Shaping a minibinder against a Bacteroidota thioredoxin

A tryptophan sits directly ahead of a pair of cysteines in the target, a thiol-disulfide isomerase or thioredoxin from Bacteroidota. Its broad indole ring lies within the site covered by a 64-residue minibinder.

The target sequence is: MKRSLLIFSFLLLNFSNVLAQLPIDEQKKMVGQKIGALKFTDYILNVADQENFENKYKILEFWASWCKPCLKAVPHLNKLKSKFTDRKDLIFLSITHESPEKIKATLDKIKFETSVVSDQNKKIHKDLKIEFNGVMILPRTVLINSKNKVVWYGTPSQLNKKIINQFLEANEEL

The starting binder is: GKFYLFAIIKEGDMTMEIYKNKKGRTIINQYGKFDDDDDDDDEESEEMDKLLDQWNFLEQMDDD

Computed backbone of the complex, before any changes:
Amino acid sequence: MKRSLLIFSFLLLNFSNVLAQLPIDEQKKMVGQKIGALKFTDYILNVADQENFENKYKILEFWASWCKPCLKAVPHLNKLKSKFTDRKDLIFLSITHESPEKIKATLDKIKFETSVVSDQNKKIHKDLKIEFNGVMILPRTVLINSKNKVVWYGTPSQLNKKIINQFLEANEEL
Amino acid sequence: GKFYLFAIIKEGDMTMEIYKNKKGRTIINQYGKFDDDDDDDDEESEEMDKLLDQWNFLEQMDDD
Repeated sequence: MKRSLLIFSFLLLNFSNVLAQLPIDEQKKMVGQKIGALKFTDYILNVADQENFENKYKILEFWASWCKPCLKAVPHLNKLKSKFTDRKDLIFLSITHESPEKIKATLDKIKFETSVVSDQNKKIHKDLKIEFNGVMILPRTVLINSKNKVVWYGTPSQLNKKIINQFLEANEEL
Repeated sequence: GKFYLFAIIKEGDMTMEIYKNKKGRTIINQYGKFDDDDDDDDEESEEMDKLLDQWNFLEQMDDD
């Protein structure tokens, strides 16, 4: 009884924390790994259909219309993008799993200066561990260098000009 | 399926709102602090806060 009660209580408390950390722990393992080419189901705003992102530094921002902290971050991301317009080799890419119809409804009310795409089949969400074992955590910022190596995971509130400059200055071999 | 608020976890400057549905899917909204005073005082950020006060976030949540 005593050991079974301790295990039961431990599992209940840790179950909540483990579920919240599952994608984050997998994301830590992704740092340093090379990913395949980024292809999306739909290309919605500030981006050409089937645009090629090879040889570009990529700032990926994962969001959804149900994600209040994601939407709160949009003005910050727009401001950051405006500080790097001279970098033709850098793209800010706002990625959601939502349908084009739902995205366009959001865009009618919220101005995104970033490029907006849909990953409606969640392939990119799963490849980058934004969703893992039925758990999705948002917002997530992912920095991927010009050789398609994952460099950093964080949130838009953690992203700033200093981090972006360090990312752009880092050795590509990493 | 419809999501319900399962838990709110606060650790340091981070807050996580955890939502679940009956199919076993979990959605987590992670809130962090913007430490940049320029963003806090920005007119665009203040306008966003007002818009989001009227936004129905639960109605937007859906199981794919």

Every structure here is computationally predicted, and every outcome is calculated from the modelled interface rather than measured.

At the start, the binder's third strand makes backbone hydrogen bonds with target Gly134, Met136 and Leu138. Its first helix lies against target Leu71, Lys72 and their neighbours, and its second helix reaches the tryptophan, Trp66. Each candidate is made from the best design so far, called the baseline. Residues numbered 65 or higher belong to the target, and lower numbers belong to the binder unless stated otherwise.

The first candidate, Met61Glu, replaces a second-helix methionine that rests against Trp66. If this substitution is built in, the target is predicted to find the binder a looser partner. The glutamate only grazes Trp66 and Lys102, probably because a carboxylate prefers water to the ring that methionine covers. The starting design remains the baseline.

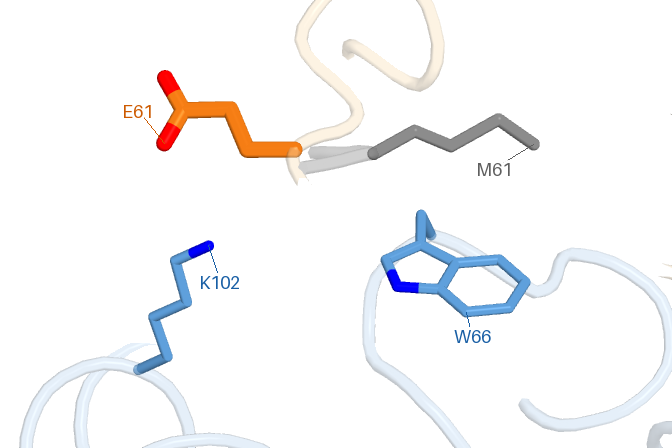
Met61Glu, with the old side chain in gray, the new one in orange, and target Trp66 and Lys102 in blue. These views use one predicted model apiece and draw its polar contacts as dashes; the text follows the consensus of the predictions, so the two can differ.

Ile28Leu/Gln30Phe/Phe57Val alters the third strand and second helix. Ile28 touches target Ala20, Val135 and Ile137, Gln30 touches Ile137 and hydrogen-bonds to Arg140, and Phe57 lies against Trp66, Cys67 and Lys68. Should the set be adopted, the target is expected to be held far more weakly. Leu28 keeps the old contacts, but Phe30 cannot make the Arg140 bond and Val57 no longer reaches Cys67. Either loss could matter, and this candidate cannot separate them.

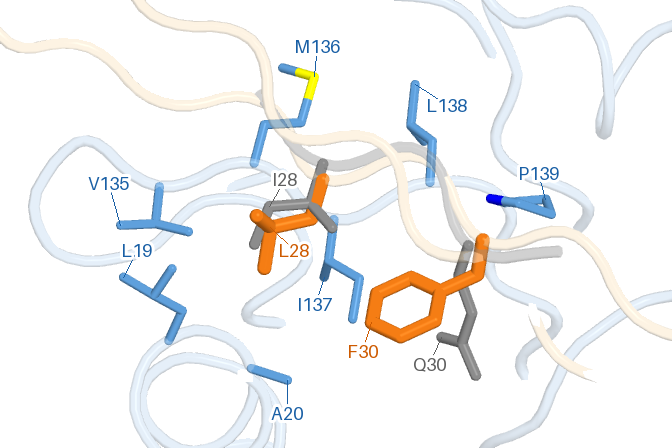
Ile28Leu and Gln30Phe beside target Ala20, Val135, Ile137 and Leu138.

Asn29Phe changes a third-strand asparagine that hydrogen-bonds to the Trp66 backbone and touches Trp66, Cys67 and Pro69. The computed result is tighter binding. The ring gives up the hydrogen bond, keeps those neighbours and adds Leu138. Covering this largely nonpolar patch seems to be worth more than the polar bond, and the candidate becomes the baseline.

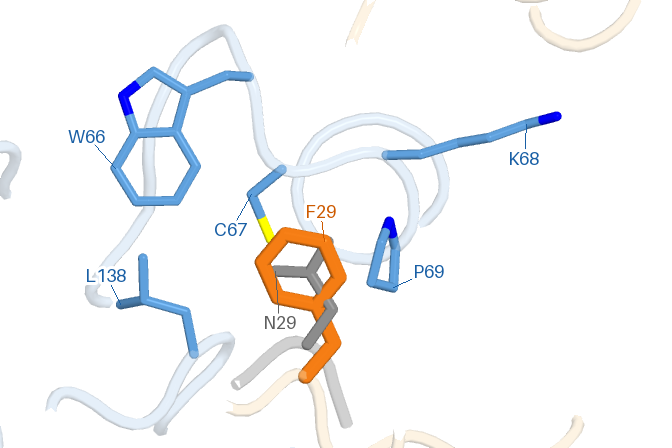
Asn29Phe among target Trp66, Cys67, Pro69 and Leu138.

Phe34Tyr adds a hydroxyl to a loop ring that sits against Lys72, Ala73, His76, Pro156 and Ser157. The predicted outcome for engagement of the target is essentially no change. Tyrosine keeps all of these but Lys72, and its hydroxyl gains no hydrogen bond to the target, which suggests that the shared ring does the work. Phe34 stays.

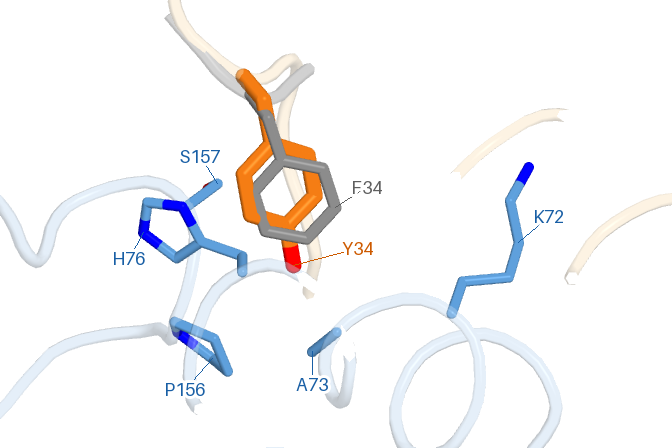
Phe34Tyr with target Lys72, Ala73, His76, Pro156 and Ser157.

Next comes Thr26Ile/Trp55Phe/Gln60Ala. Thr26, in the third strand, touches Val135. Trp55, in a loop, bonds to the Ser65 backbone and contacts Leu71, Thr106, Lys109 and Ile110, while Gln60 in the second helix only brushes Ser65 and Trp66. With these substitutions, the target is predicted to find the binder a tighter partner, and all three enter the baseline.

Ile26 preserves the strand pairing and the Val135 contact, Phe55 retains Leu71, Lys109 and Ile110, and Ala60 skims Trp66. Isoleucine may suit a neighbouring valine better than polar threonine does, but the contacts offer no clear explanation, and no single substitution can take the credit.

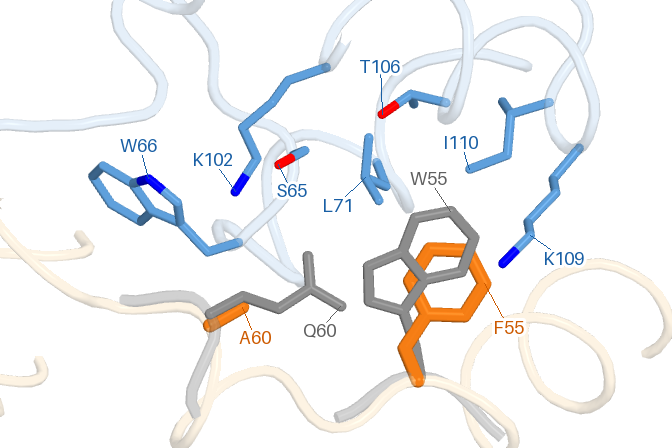
Trp55Phe and Gln60Ala near target Ser65, Trp66, Leu71, Lys109 and Ile110.

Asp64Gln changes the binder's C-terminal residue, which has no lasting contact with the target. Should it be adopted, the target is expected to be held more tightly. Glutamine lies against Trp66 and hydrogen-bonds to both Trp66 and His97. Its extra length and neutral amide, which can donate as well as accept hydrogen bonds, plausibly let the tail settle here. Gln64 is carried forward.

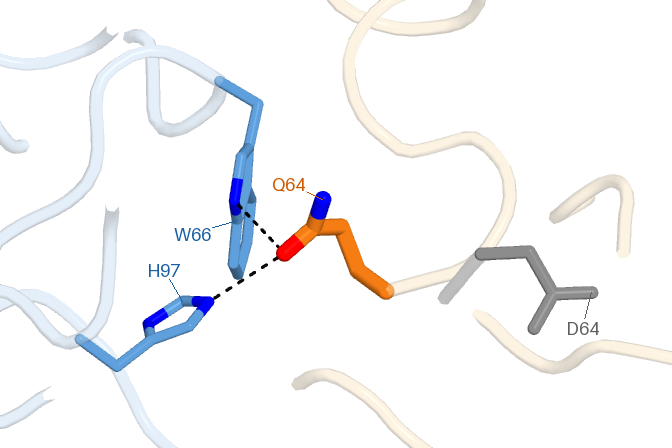
Asp64Gln beside target Trp66 and His97, with the old binder laid onto the new pose.

In Arg25Lys/Phe34Tyr/Asp63Asn, the original third-strand arginine forms a salt bridge with Glu131, bonds to the Gly134 backbone and sits near the like-charged Lys122. Phe34 occupies its patch by His76, and Asp63 has no steady partner. Binding is computed to be about the same. Lys25 loses the arginine's favourable links, Tyr34 loses Lys72, Asn63 just reaches Lys102, and Gln64 loses its hydrogen bonds. The contacts do not explain why this costs so little, and the baseline stands.

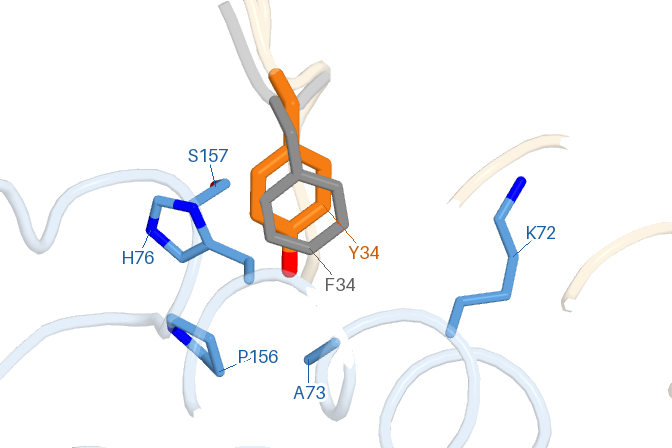
The Phe34Tyr part of this candidate, with target Lys72, His76 and Pro156.

Phe57Glu puts a charge in place of the second-helix ring, which now touches Trp66, Cys67, Lys68 and Leu71. The predicted outcome for engagement is a large loss. Glutamate keeps only Lys68, touching it and bonding to its backbone. Phe29 also loses Leu138, and Gln64 its bond to Trp66, so the ring may both cover nonpolar surface and steady other binder residues.

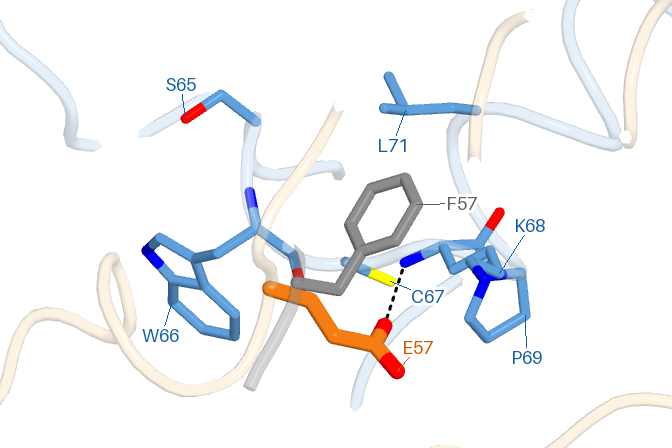
Phe57Glu against target Trp66, Cys67, Lys68 and Leu71.

Gln30Tyr/Gly32Tyr/Phe57Leu replaces the glutamine bonded to Arg140, a loop glycine whose backbone bonds to Ser157, and that same ring. If these are engineered in, the target is predicted to find a looser partner. Tyr30 reaches target Ile24 but gives up Arg140 and Thr155, Tyr32 adds Thr155 and Gln158, and Leu57 loses Cys67 and Leu71. The new tyrosine contacts apparently fail to repay the losses, though the blame cannot be assigned to one position.

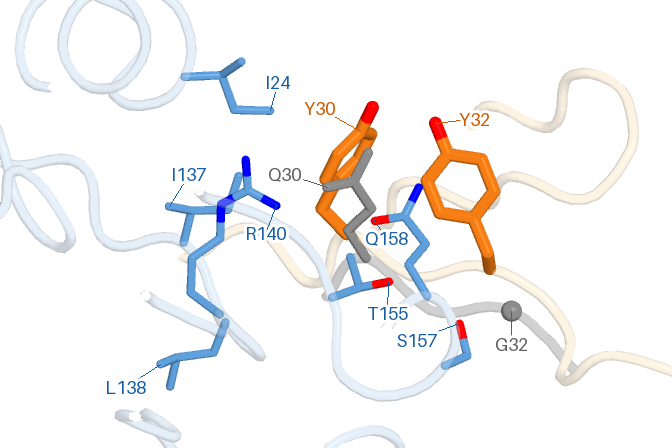
Gln30Tyr and Gly32Tyr with target Ile24, Ile137, Arg140, Thr155 and Gln158.

Phe29Asn restores the starting residue where phenylalanine spans Trp66, Cys67, Pro69 and Leu138. Should the reversal be adopted, the target is expected to be held more weakly. Asparagine now touches only Pro69. This agrees with the earlier forward substitution and supports the inference that the patch prefers a nonpolar side chain, so Phe29 stays.

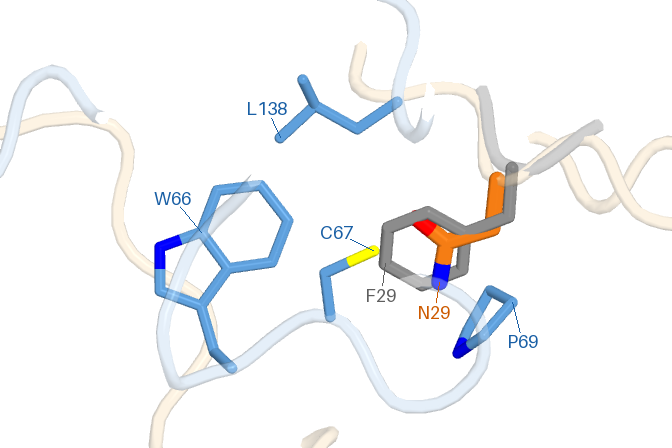
Phe29Asn with target Trp66, Cys67, Pro69 and Leu138.

Met14Gln/Phe29Leu/Ala60Leu varies that ring again, along with a second-strand methionine touching Thr155 and Gln158 and the alanine against Trp66. The calculation gives roughly unaltered binding. Gln14 keeps Gln158 and bonds to Ser157, Leu29 holds Cys67 and Pro69, and Leu60 stays on Trp66. Leucine may be an adequate nonpolar substitute at position 29, although its companions could be masking a cost. None of them is kept.

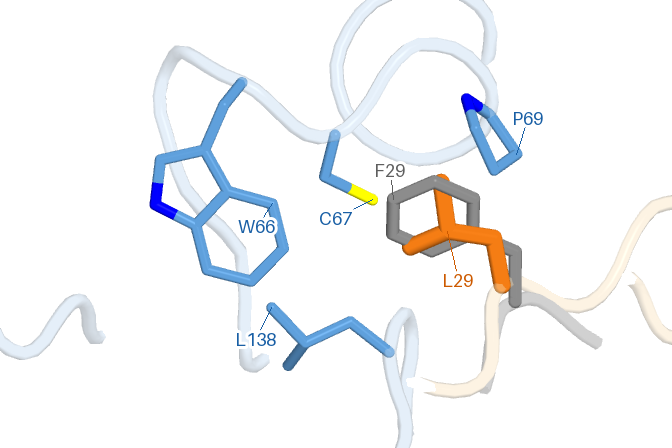
Phe29Leu beside target Trp66, Cys67, Pro69 and Leu138.

Asp41Glu lengthens a first-helix side chain that forms a salt bridge with Lys79. The modelled outcome for engagement is no real change. Glutamate instead touches and hydrogen-bonds to His76, apparently trading one polar interaction for another of similar worth. The baseline retains Asp41.

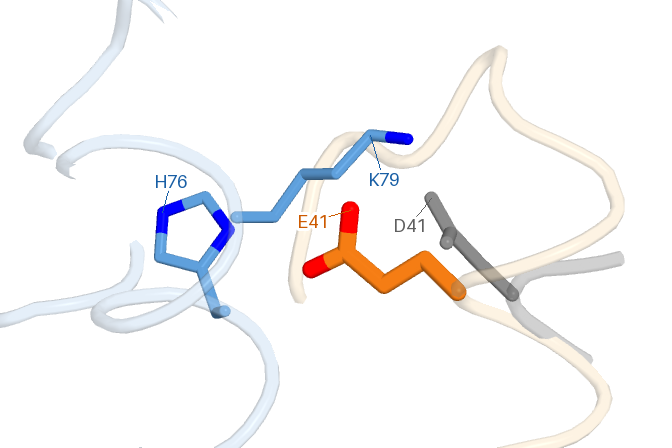
Asp41Glu with target His76 and Lys79.

Phe57Ala trims the side chain lying across Trp66, Cys67, Lys68 and Leu71 to a methyl group. With this substitution, the target is predicted to find a much looser partner. Alanine scarcely reaches Trp66, and Gln64 also comes away from that residue. Because alanine adds no charge, losing the ring's bulk seems sufficient to explain a large drop.

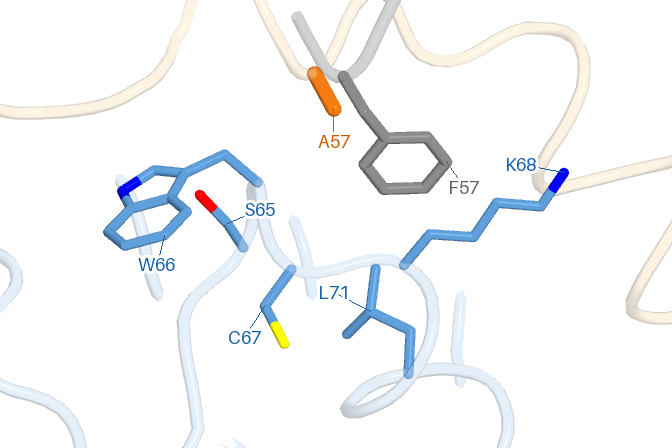
Phe57Ala near target Trp66, Cys67, Lys68 and Leu71.

Phe34Tyr returns alone on the present baseline, where the ring still contacts Lys72, Ala73, His76, Pro156 and Ser157. Should it be adopted, the target is expected to be held about equally tightly. Again only the Lys72 contact goes, so the hydroxyl appears to be tolerated without being useful, and Phe34 remains.

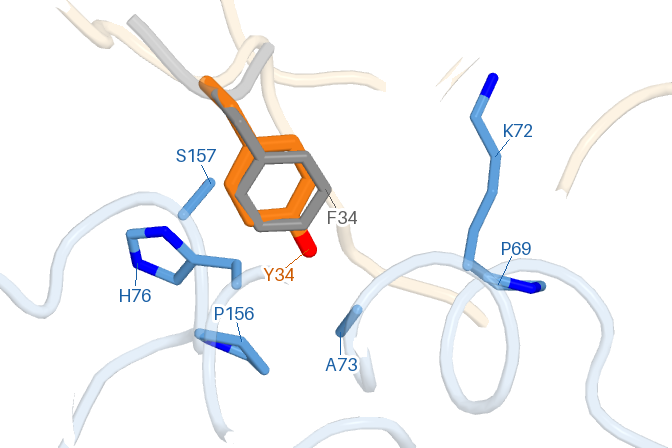
Phe34Tyr among target Pro69, Lys72, Ala73, His76, Pro156 and Ser157.

Leu52Val shortens a first-helix residue nestled against Lys68, Leu71 and Lys72. The computed result is weaker binding. Valine touches the same residues, so its contacts alone do not account for the loss, although Arg25 does lose its bond to Gly134. Valine branches close to the backbone and is less comfortable in helices than leucine, and it may also fill the space less snugly.

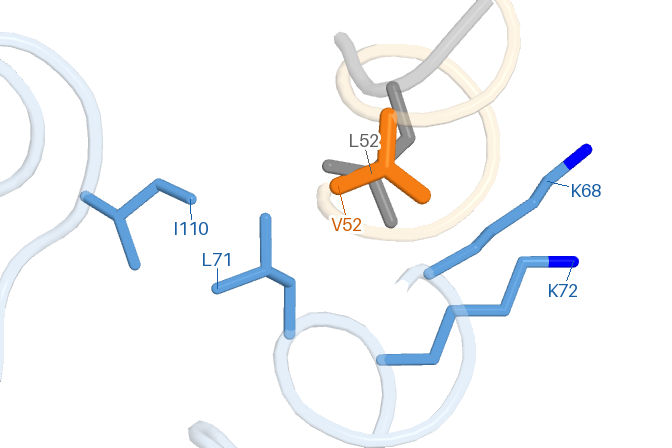
Leu52Val against target Lys68, Leu71, Lys72 and Ile110.

Phe57Asp places a short acid where the ring meets Trp66, Cys67, Lys68 and Leu71. The predicted outcome for engagement is a large loss. Aspartate makes only glancing contact with Trp66 and Lys68, while Phe29 loses Leu138 and Gln64 loses Trp66. A nearby lysine does not make this a good place for an acid, probably because the position depends on nonpolar coverage.

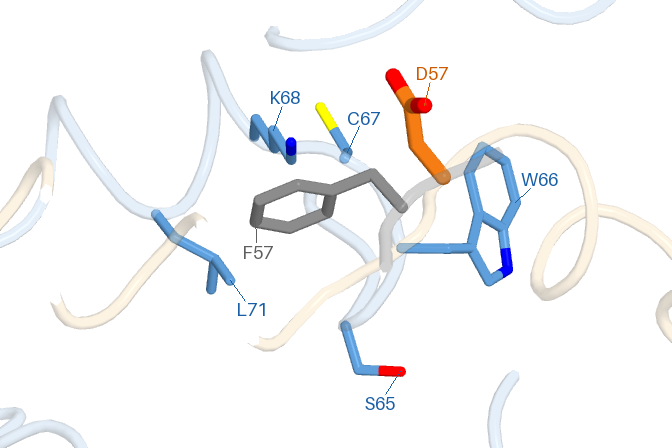
Phe57Asp beside target Trp66, Cys67, Lys68 and Leu71.

Ala60Leu, now on its own, enlarges the second-helix alanine that touches Trp66. If it is built in, the target is predicted to find an essentially unchanged partner. Leucine contacts the same tryptophan and reaches nothing new, so its added bulk seems to have little to do. Ala60 stays.

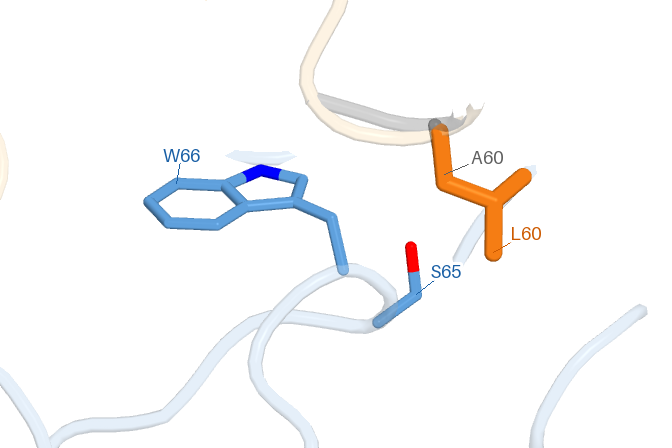
Ala60Leu next to target Ser65 and Trp66.

Gly1Ser changes the binder's N-terminus, which makes no sustained contact with the target. Should it be adopted, the target is expected to be held about as tightly as before. Serine likewise stays clear of the interface, the likely reason it makes no difference, and it is not retained.

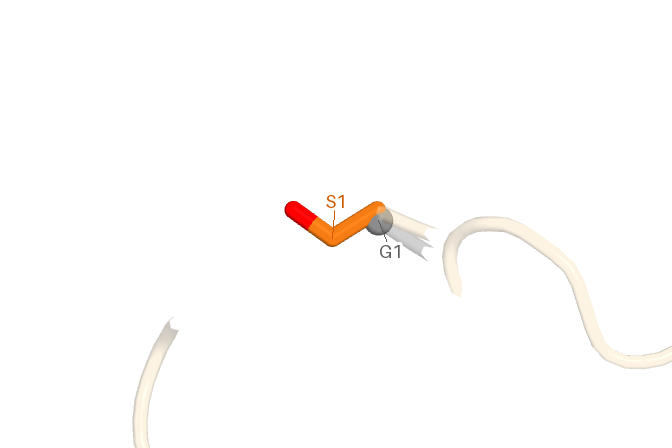
Gly1Ser, with no target residue close enough to be drawn.

Gln30Glu puts a charge on the strand residue that touches Ile137 and Thr155, pairs with the Leu138 backbone and hydrogen-bonds to Arg140. Binding is computed to be practically unaltered. Glutamate keeps this arrangement and turns the Arg140 bond into a salt bridge. The added attraction may be offset by the cost of stripping water from a charged group, and Gln30 stays.

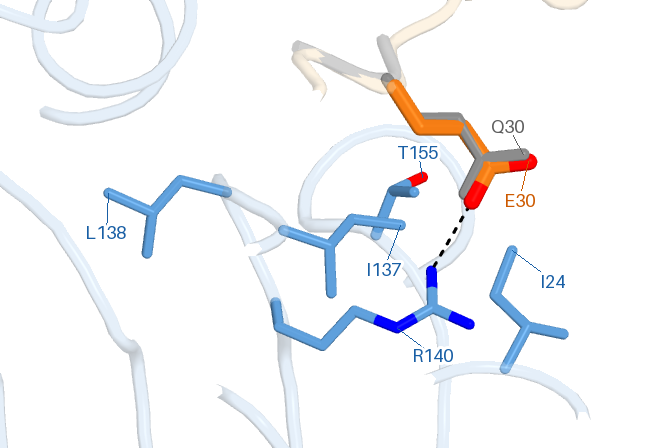
Gln30Glu with target Ile137, Leu138, Arg140 and Thr155.

The best design overall carries Thr26Ile/Asn29Phe/Trp55Phe/Gln60Ala/Asp64Gln. It is predicted to engage the target far better than the starting binder, and its interface is modelled with confidence.

Its sequence is: GKFYLFAIIKEGDMTMEIYKNKKGRIIIFQYGKFDDDDDDDDEESEEMDKLLDQFNFLEAMDDQ

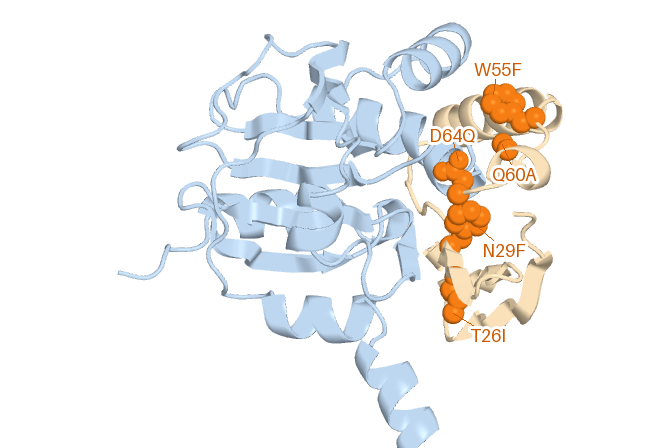
The final complex, with the target in pale blue, the binder in pale orange and the side chains that differ from the start as orange spheres.

The predictions favour, above all, nonpolar coverage of the target around Trp66 and Cys67. Binder position 57 does best with phenylalanine: alanine and both acids are very costly, and the candidates containing valine or leucine also lose ground. Position 29 favours phenylalanine over asparagine, with leucine a possible alternative. Methionine is preferred to glutamate at 61 and glutamine to aspartate at 64, so acids facing Trp66 are best avoided.

Around that centre, the favoured design pairs its third strand with the target backbone through positions 26, 28 and 30. Position 30 accepts glutamine or glutamate as a partner for Arg140, whereas aromatic residues there appear only in combinations predicted to bind more weakly. The models also favour leucine over valine at 52, and accept either phenylalanine or tyrosine at 34. Ile26, Phe55 and Ala60 are supported as a group. Extra bulk at 60 and a longer acid at 41 bring no predicted benefit, so the priority is to preserve the paired strand and keep well-fitting, uncharged side chains around the target's tryptophan.